The target is a STAS domain-containing protein.

Target sequence: MESSIQVGVNGPAVWVRVEGKGSFLNSGNFKEFAREMVNRGYREFVVDLENCVMMDSTFMGTLAGVALRLKELGQGNLHVVHCRQRSRELLSGLGLDQIFDIHANGSAAPECELLKNQPKPASSEGEKEERAKEMLDAHEALCEAAPENLARFKDVLDFLKQDLRHETASK

Starting binder sequence: QTYMARLPANLEELERELEAAIREVEAGEPGPGAEVEVVLVQDVIELSFPMDDEEDKEKALRLLRRALSTTRREIREERQ

A model of the two together, with the target as the first chain:
């Protein structure tokens, strides 16, 4: 199964299906999609992990960022459905069970389509800088969601901040 | 093309996994879609990091070396 993010709507809810691995490759485009849906007035997000086999910390941090944004708006409803044991362990290991509404079961997903503009390997300085900023933002969201993540990601945070600061100073 | 460490049971295992990951990345060839996974916490794969080209490879090595230094410091602190 190739990895992809598929999206749709079901009434008031945005549906997000993770196929294969949810990773840094998809996180920026998903973040932009989620921002657009929140701007359109959606406040209910359902993340469907039925076909998810793995998630990295950047993708999980991006989900955390959406949940925290909804909470900031006073409507923090991000639901995770069809969450099998491995995915639950990944989310709980980062303390995200504190901010997500996690379920082993759930309704069948509505009709979904592939998230547009799936990212390709970065090849320019601008694309690399944008990816690094997205990775930093995701890990900052993880730390906001669960303070114990500060120690977990200290090296990652320090590295990404230094990398981005170095890029800016060189210009 | 993914460089993945097993989840370590303790800091000494994490040190060994980071040392092995560094050797594997040093020997590896970067390429489009290549990535390395950095394991910084025992029970979670912490980060997938790109390795699309030599610049990414050097960044991955810098991150892994920083993580190794942190782990070694923590080992020393636990020993006294």
């Amino acid at each position: 199964m190739e990895s992809s993010i598929q999206v749709g709507v079901n009434g008031p809810a945005v549906w997000v299906r993770v196929e294969g691995k949810g990773s840094f490759l998809n996180s920026g485009n998903f973040k932009e999609f989620a921002r657009e849906m929140v701007n359109r007035g959606y406040r209910e997000f359902v993340v469907d992990l039925e076909n998810c086999v793995m998630m990295d910390s950047t993708f999980m941090g991006t989900l955390a960022g959406v949940a925290l944004r909804l909470k900031e708006l006073g409507q923090g409803n991000l639901h995770v459905v069809h969450c099998r044991q491995r995915s639950r362990e990944l989310l709980s290991g980062l303390g995200l069970d504190q901010i997500f509404d996690i379920h082993a079961n759930g309704s069948a997903a509505p009709e979904c389509e592939l998230l547009k503009n799936q990212p390709k390997p970065a090849s320019s300085e601008g694309e690399k800088e944008e990816r690094a900023k997205e990775m930093l933002d995701a890990h900052e969201a993880l730390c906001e969601a669960a303070p114990e993540n500060l120690a977990r990601f200290k090296d990652v945070l320090d590295f990404l901040k230094q990398d981005l600061r170095h890029e800016t100073a060189s210009k | 093309q993914t460089y993945m460490a097993r989840l370590p049971a303790n800091l000494e295992e994490l040190e060994r996994e980071l040392e092995a990951a560094i050797r594997e990345v040093e020997a590896g060839e970067p390429g489009p879609g290549a990535e390395v996974e950095v394991v910084l916490v025992q029970d979670v794969i912490e980060l997938s990091f790109p390795m699309d080209d030599e610049e990414d490879k050097e960044k991955a090595l810098r991150l892994l070396r920083r993580a190794l230094s942190t782990t070694r410091r923590e080992i020393r602190e636990e020993r006294q």

All structures and binding outcomes described here are computed predictions, and none has been measured.

## Design 1: positions 33 and 59

The binder receives two mutations, Gly33 to Asp in a loop and Lys59 to Gly in helix 2. Gly33 grazes target Pro121, while Lys59 lies against target Phe159 and forms a salt bridge with target Asp163. Predicted affinity is far lower than for the starting design, which remains the incumbent. The variant cannot be placed reliably on the target. Losing the lysine's contacts and putting glycine in a helix are plausible causes, but Asp33 may also contribute.

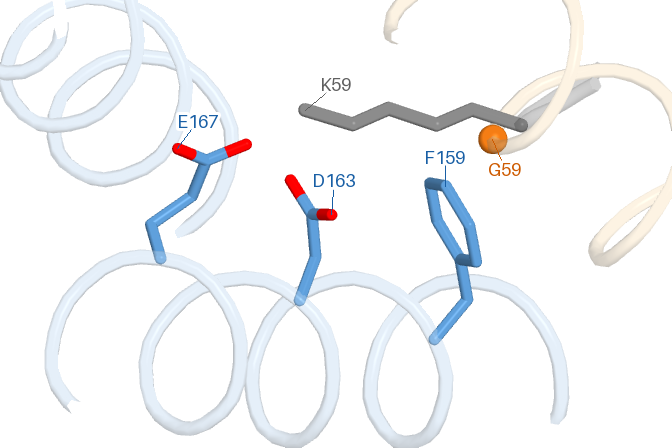
Lys59 to Gly near target Phe159, Asp163 and Glu167, with the old side chain in gray, the new residue in orange and target residues in blue. Throughout, dashed lines are the polar contacts of just the one model drawn; only those that persist from model to model count as bonds in the text.

## Design 2: position 47

Leu47 to Thr changes a strand 3 residue that rests on target Val156. The mutation is expected to help, and this design becomes the incumbent. Thr47 hydrogen-bonds to target Ser57, and binder Phe49 takes up the contact with Val156. Threonine probably fits because it suits a strand and offers a hydroxyl to a polar neighbor.

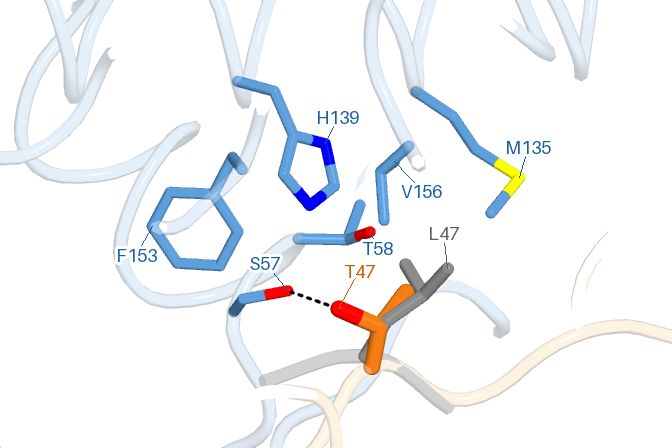
Leu47 to Thr, with surrounding target residues including Ser57, Met135 and Val156.

## Design 3: positions 35 and 55

Glu35 to Trp, in a loop, is paired with Glu55 to Gln in helix 2. In the incumbent, Glu35 touches target Phe24 and Glu55 forms a salt bridge with target Lys128. The predicted effect is negative, and neither is kept. Trp35 reaches target Leu25 as well as Phe24, but Gln55 only brushes Lys128, and binder Ser48 loses its hydrogen bond to target Lys21. The added hydrophobic contact may not repay these polar losses.

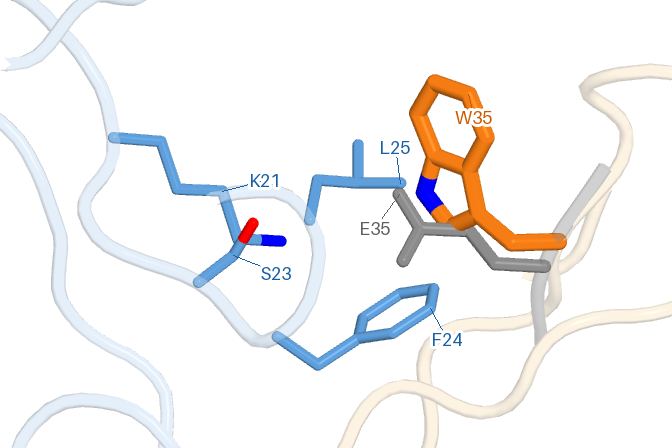
Glu35 to Trp beside target Lys21, Ser23, Phe24 and Leu25.

## Design 4: position 2

Thr2 to Ile alters a strand 1 residue with no consistent target contact. It is expected to hurt badly and is dropped. No dependable bound arrangement emerges, and the contacts do not explain why.

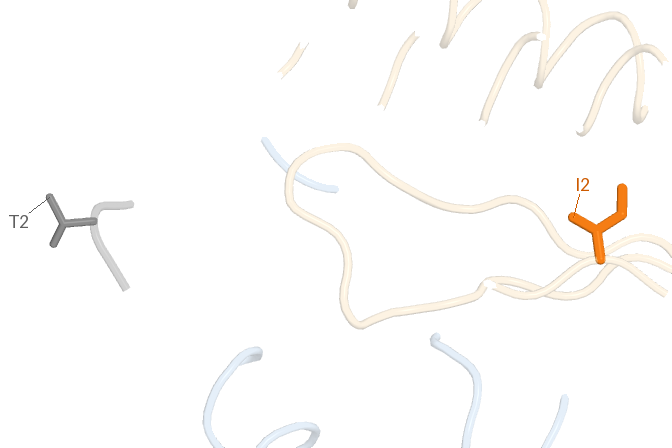
Thr2 to Ile, with the variant overlaid on the earlier design's pose and no target residue near enough to draw.

## Design 5: positions 53 and 70

This design combines Asp53 to Ser in a loop with Thr70 to Glu in helix 2. Asp53 forms a salt bridge with target Lys128, and Thr70 hydrogen-bonds to target Asp155. Predicted affinity is much lower, so the incumbent stays. Neither new residue holds a contact, and binder Asp52 lets go of target Pro121 and Ala122. Glu70 may also be repelled by Asp155, though the two mutations' effects cannot be separated here.

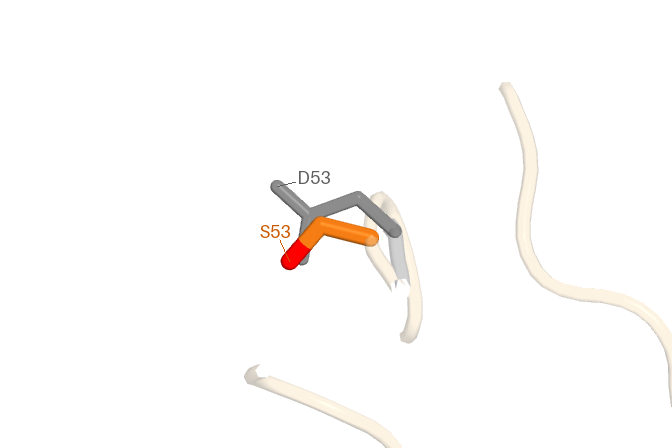
Asp53 to Ser, with the old binder overlaid on the new pose and no target residue near enough to draw.

## Design 6: position 44

Val44 to Gly removes a loop side chain that only skims target Arg86 and Leu90. The predicted effect is positive, and Gly44 is carried forward. It stays marginally in touch with Arg86, while binder Glu37 settles against target Lys21 and binder Phe49 leaves target Val156. Glycine may ease the turn between strands 2 and 3 at little cost in contact.

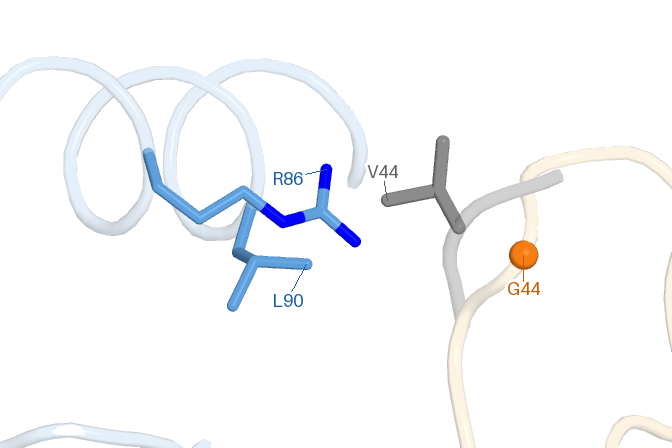
Val44 to Gly near target Arg86 and Leu90.

## Design 7: position 63

In helix 2, Leu63 to His replaces a side chain lying against target Asp155 and Phe159. This is expected to hurt, and leucine is retained. His63 touches the same residues, but contacts shift elsewhere: binder Phe49 gains target Val156 and Phe159, while binder Ser48 loses a hydrogen bond to target Asp56. The more polar histidine may be a poorer partner for the Phe159 ring.

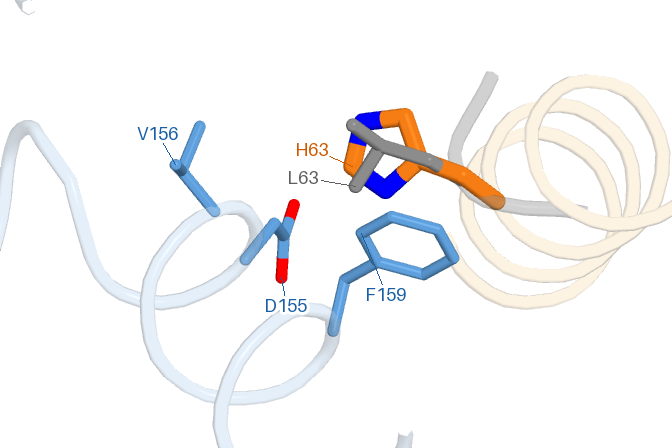
Leu63 to His beside target Asp155, Val156 and Phe159.

## Design 8: position 53

Asp53 to Leu changes the loop residue that pairs with target Lys128, this time alone. Predicted affinity is lower, and the incumbent stands. Leu53 finds no lasting partner, and contacts elsewhere rearrange, with binder Ile45 gaining target Ser57 and Met60 and binder Pro32 leaving target Pro121. Serine and leucine both give up the salt bridge, which suggests that the negative charge matters here.

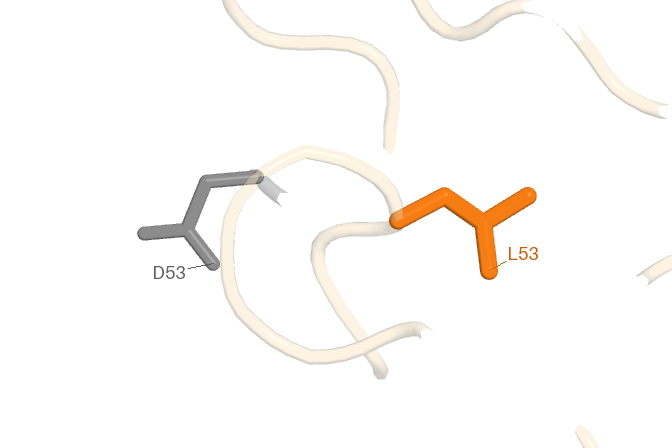
Asp53 to Leu, with the old binder superimposed on the new pose and no target residue within drawing range.

## Design 9: positions 50 and 56

Pro50 to Glu in strand 3 comes with Asp56 to Glu in the binder's helix 2. Pro50 sits against target Phe24 and Arg131, and binder Asp56 forms a salt bridge with target Lys128. Together they have a negative predicted effect and are set aside. Glu50 touches target Phe24 and Leu25 and forms a salt bridge with Arg131, but Glu56 scarcely meets Lys128. The longer acid may be poorly placed for pairing, or proline's rigidity may be missed.

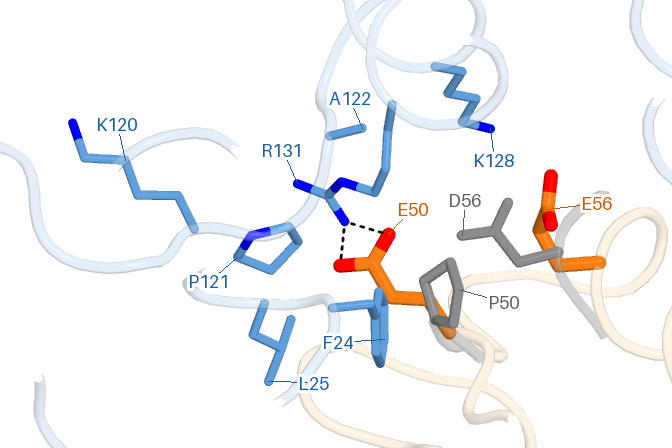
Pro50 to Glu and Asp56 to Glu, with target residues including Phe24, Leu25, Lys128 and Arg131.

## Design 10: position 70

Thr70 to His swaps the helix 2 residue that hydrogen-bonds to target Asp155. Predicted affinity is essentially unchanged, so threonine stays. His70 keeps the hydrogen bond and also leans on Asp155. Together with design 5, this suggests that the ability to donate a hydrogen bond matters more here than size.

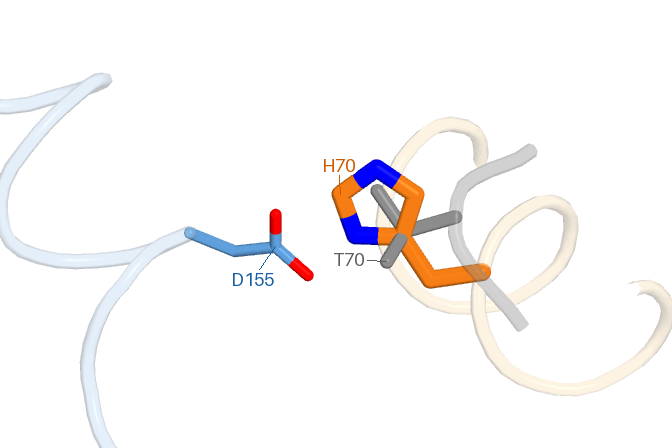
Thr70 to His next to target Asp155.

## Design 11: positions 32 and 41

The mutations are Pro32 to Glu, in a loop touching target Pro121, and Val41 to Gly, where strand 2 meets target Arg152. The predicted effect is about neutral, and neither is adopted. Glu32 still contacts Pro121, whereas Gly41 has no regular partner. The valine's contact seems dispensable, unless the two mutations offset each other.

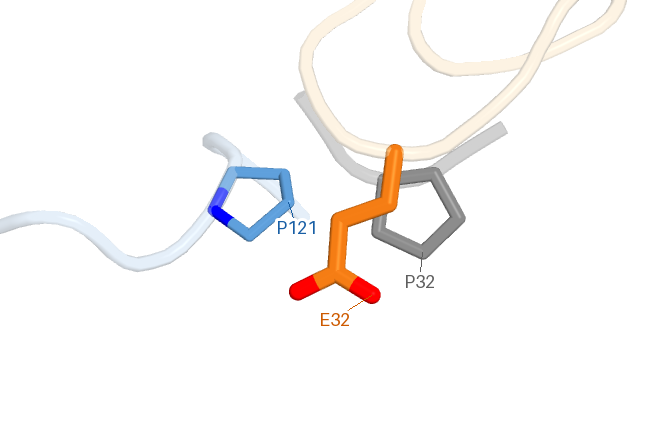
Pro32 to Glu next to target Pro121.

## Design 12: positions 34 and 37

Ala34 to Gly in a loop accompanies Glu37 to Gln in strand 2. Ala34 has no stable target contact, and Glu37 forms a salt bridge with target Lys21. The pair is expected to help, and both enter the incumbent. Gly34 lightly touches target Leu25, Gln37 rests on target Phe24, and binder Glu46 takes over the salt bridge to Lys21. Binder Thr47 also gains target Val156, although binder Ser48 loses its bond to Lys21. The strands may sit more favorably this way, but neither mutation can be credited alone.

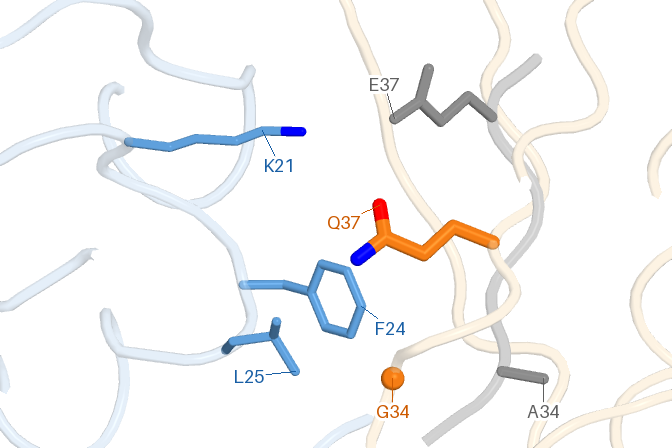
Glu37 to Gln and Ala34 to Gly near target Lys21, Phe24 and Leu25, with the old binder overlaid on the new pose.

## Design 13: position 66

Arg66 to His replaces a helix 2 residue that forms a salt bridge with target Asp158. Predicted affinity is higher, making this the incumbent. His66 lies against target Asp155 instead. Close contact with Asp155 may be worth more here than the salt bridge, since exposed charge pairs often contribute little.

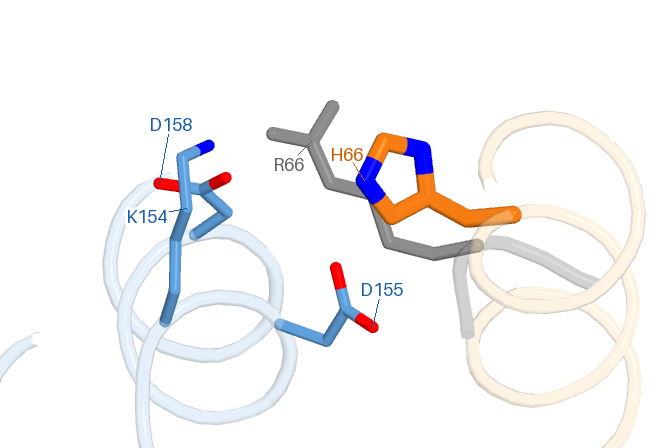
Arg66 to His beside target Lys154, Asp155 and Asp158.

## Design 14: positions 63 and 67

Leu63 to Lys and Ala67 to Gly both fall in helix 2, where Leu63 rests on target Phe159 and Ala67 just reaches target Asp155. The predicted effect is strongly negative, and both are discarded. Lys63 still touches Phe159, hydrogen-bonds to its backbone and forms a salt bridge with target Asp163. Gly67 holds no contact, however, and binder Phe49 comes away from Phe159. A charge may disturb this hydrophobic patch, and glycine may weaken the helix.

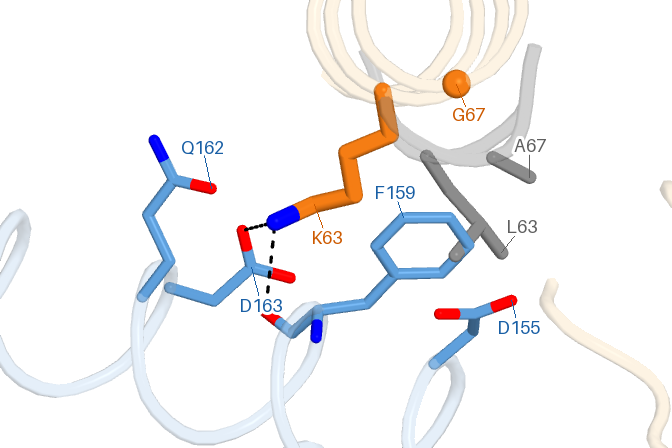
Leu63 to Lys and Ala67 to Gly near target Asp155, Phe159, Gln162 and Asp163.

## Design 15: positions 14 and 66

Leu14 to Arg in helix 1 is combined with His66 to Arg, which restores the earlier residue. Leu14 has no persistent target contact, and His66 touches target Asp155. Predicted affinity is higher, and both are kept. Arg14 also stays off the interface. Arg66 now lies along target Asp155 and Asp158, and binder Thr70 presses against Asp155. This fits the idea that contact with Asp155 matters, but it does not show that arginine beats histidine: design 13 favors the reverse, and Arg14 may act indirectly.

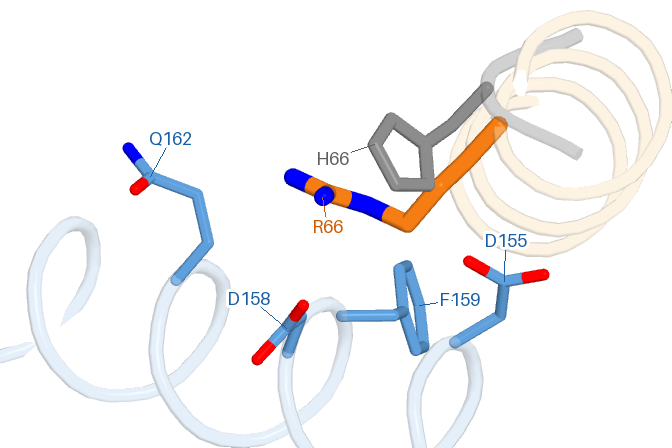
His66 to Arg beside target Asp155, Asp158, Phe159 and Gln162.

## Overall result

Design 15 is the best overall, with far higher predicted affinity than the start and a confidently modelled interface. It carries Leu14 to Arg, Ala34 to Gly, Glu37 to Gln, Val44 to Gly and Leu47 to Thr.

Final binder sequence: QTYMARLPANLEERERELEAAIREVEAGEPGPGGEVQVVLVQDGIETSFPMDDEEDKEKALRLLRRALSTTRREIREERQ

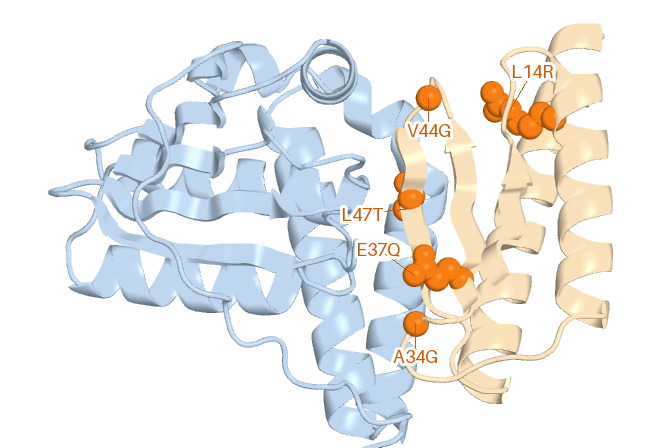
The final complex, with the target in pale blue, the binder in pale orange and side chains that differ from the start as orange spheres.

## What the target wants

The predictions favor an interface carried by the binder's strand 3, helix 2 and the loop between them. On the strand, they favor an acid at 46 for target Lys21, a small hydroxyl side chain at 47 for target Ser57, and contact with target Phe24 from Ser48, Pro50 and nearby Gln37. Hydrophobic binder residues Phe49 and Leu63 cover target Val156 and Phe159. Positions 46, 48 and 49 are never varied, so their roles rest on modelled contacts alone.

Around this core, the models favor matching charges: binder acids at 52, 53, 55 and 56 for target Lys128 and Arg131, and binder Lys59 for target Asp163 and Glu167. Target Asp155 appears to suit a close-fitting side chain at binder position 66 and a hydrogen-bond donor at 70. Glycine is favored in the loop at 44.

The predictions argue against removing the charge at 53, putting a polar residue at 63, or replacing Thr2 with isoleucine. On the weaker evidence of paired mutations, they also disfavor glycine within helix 2, an acid at 70, and disturbing the salt bridges made by binder positions 55 and 56.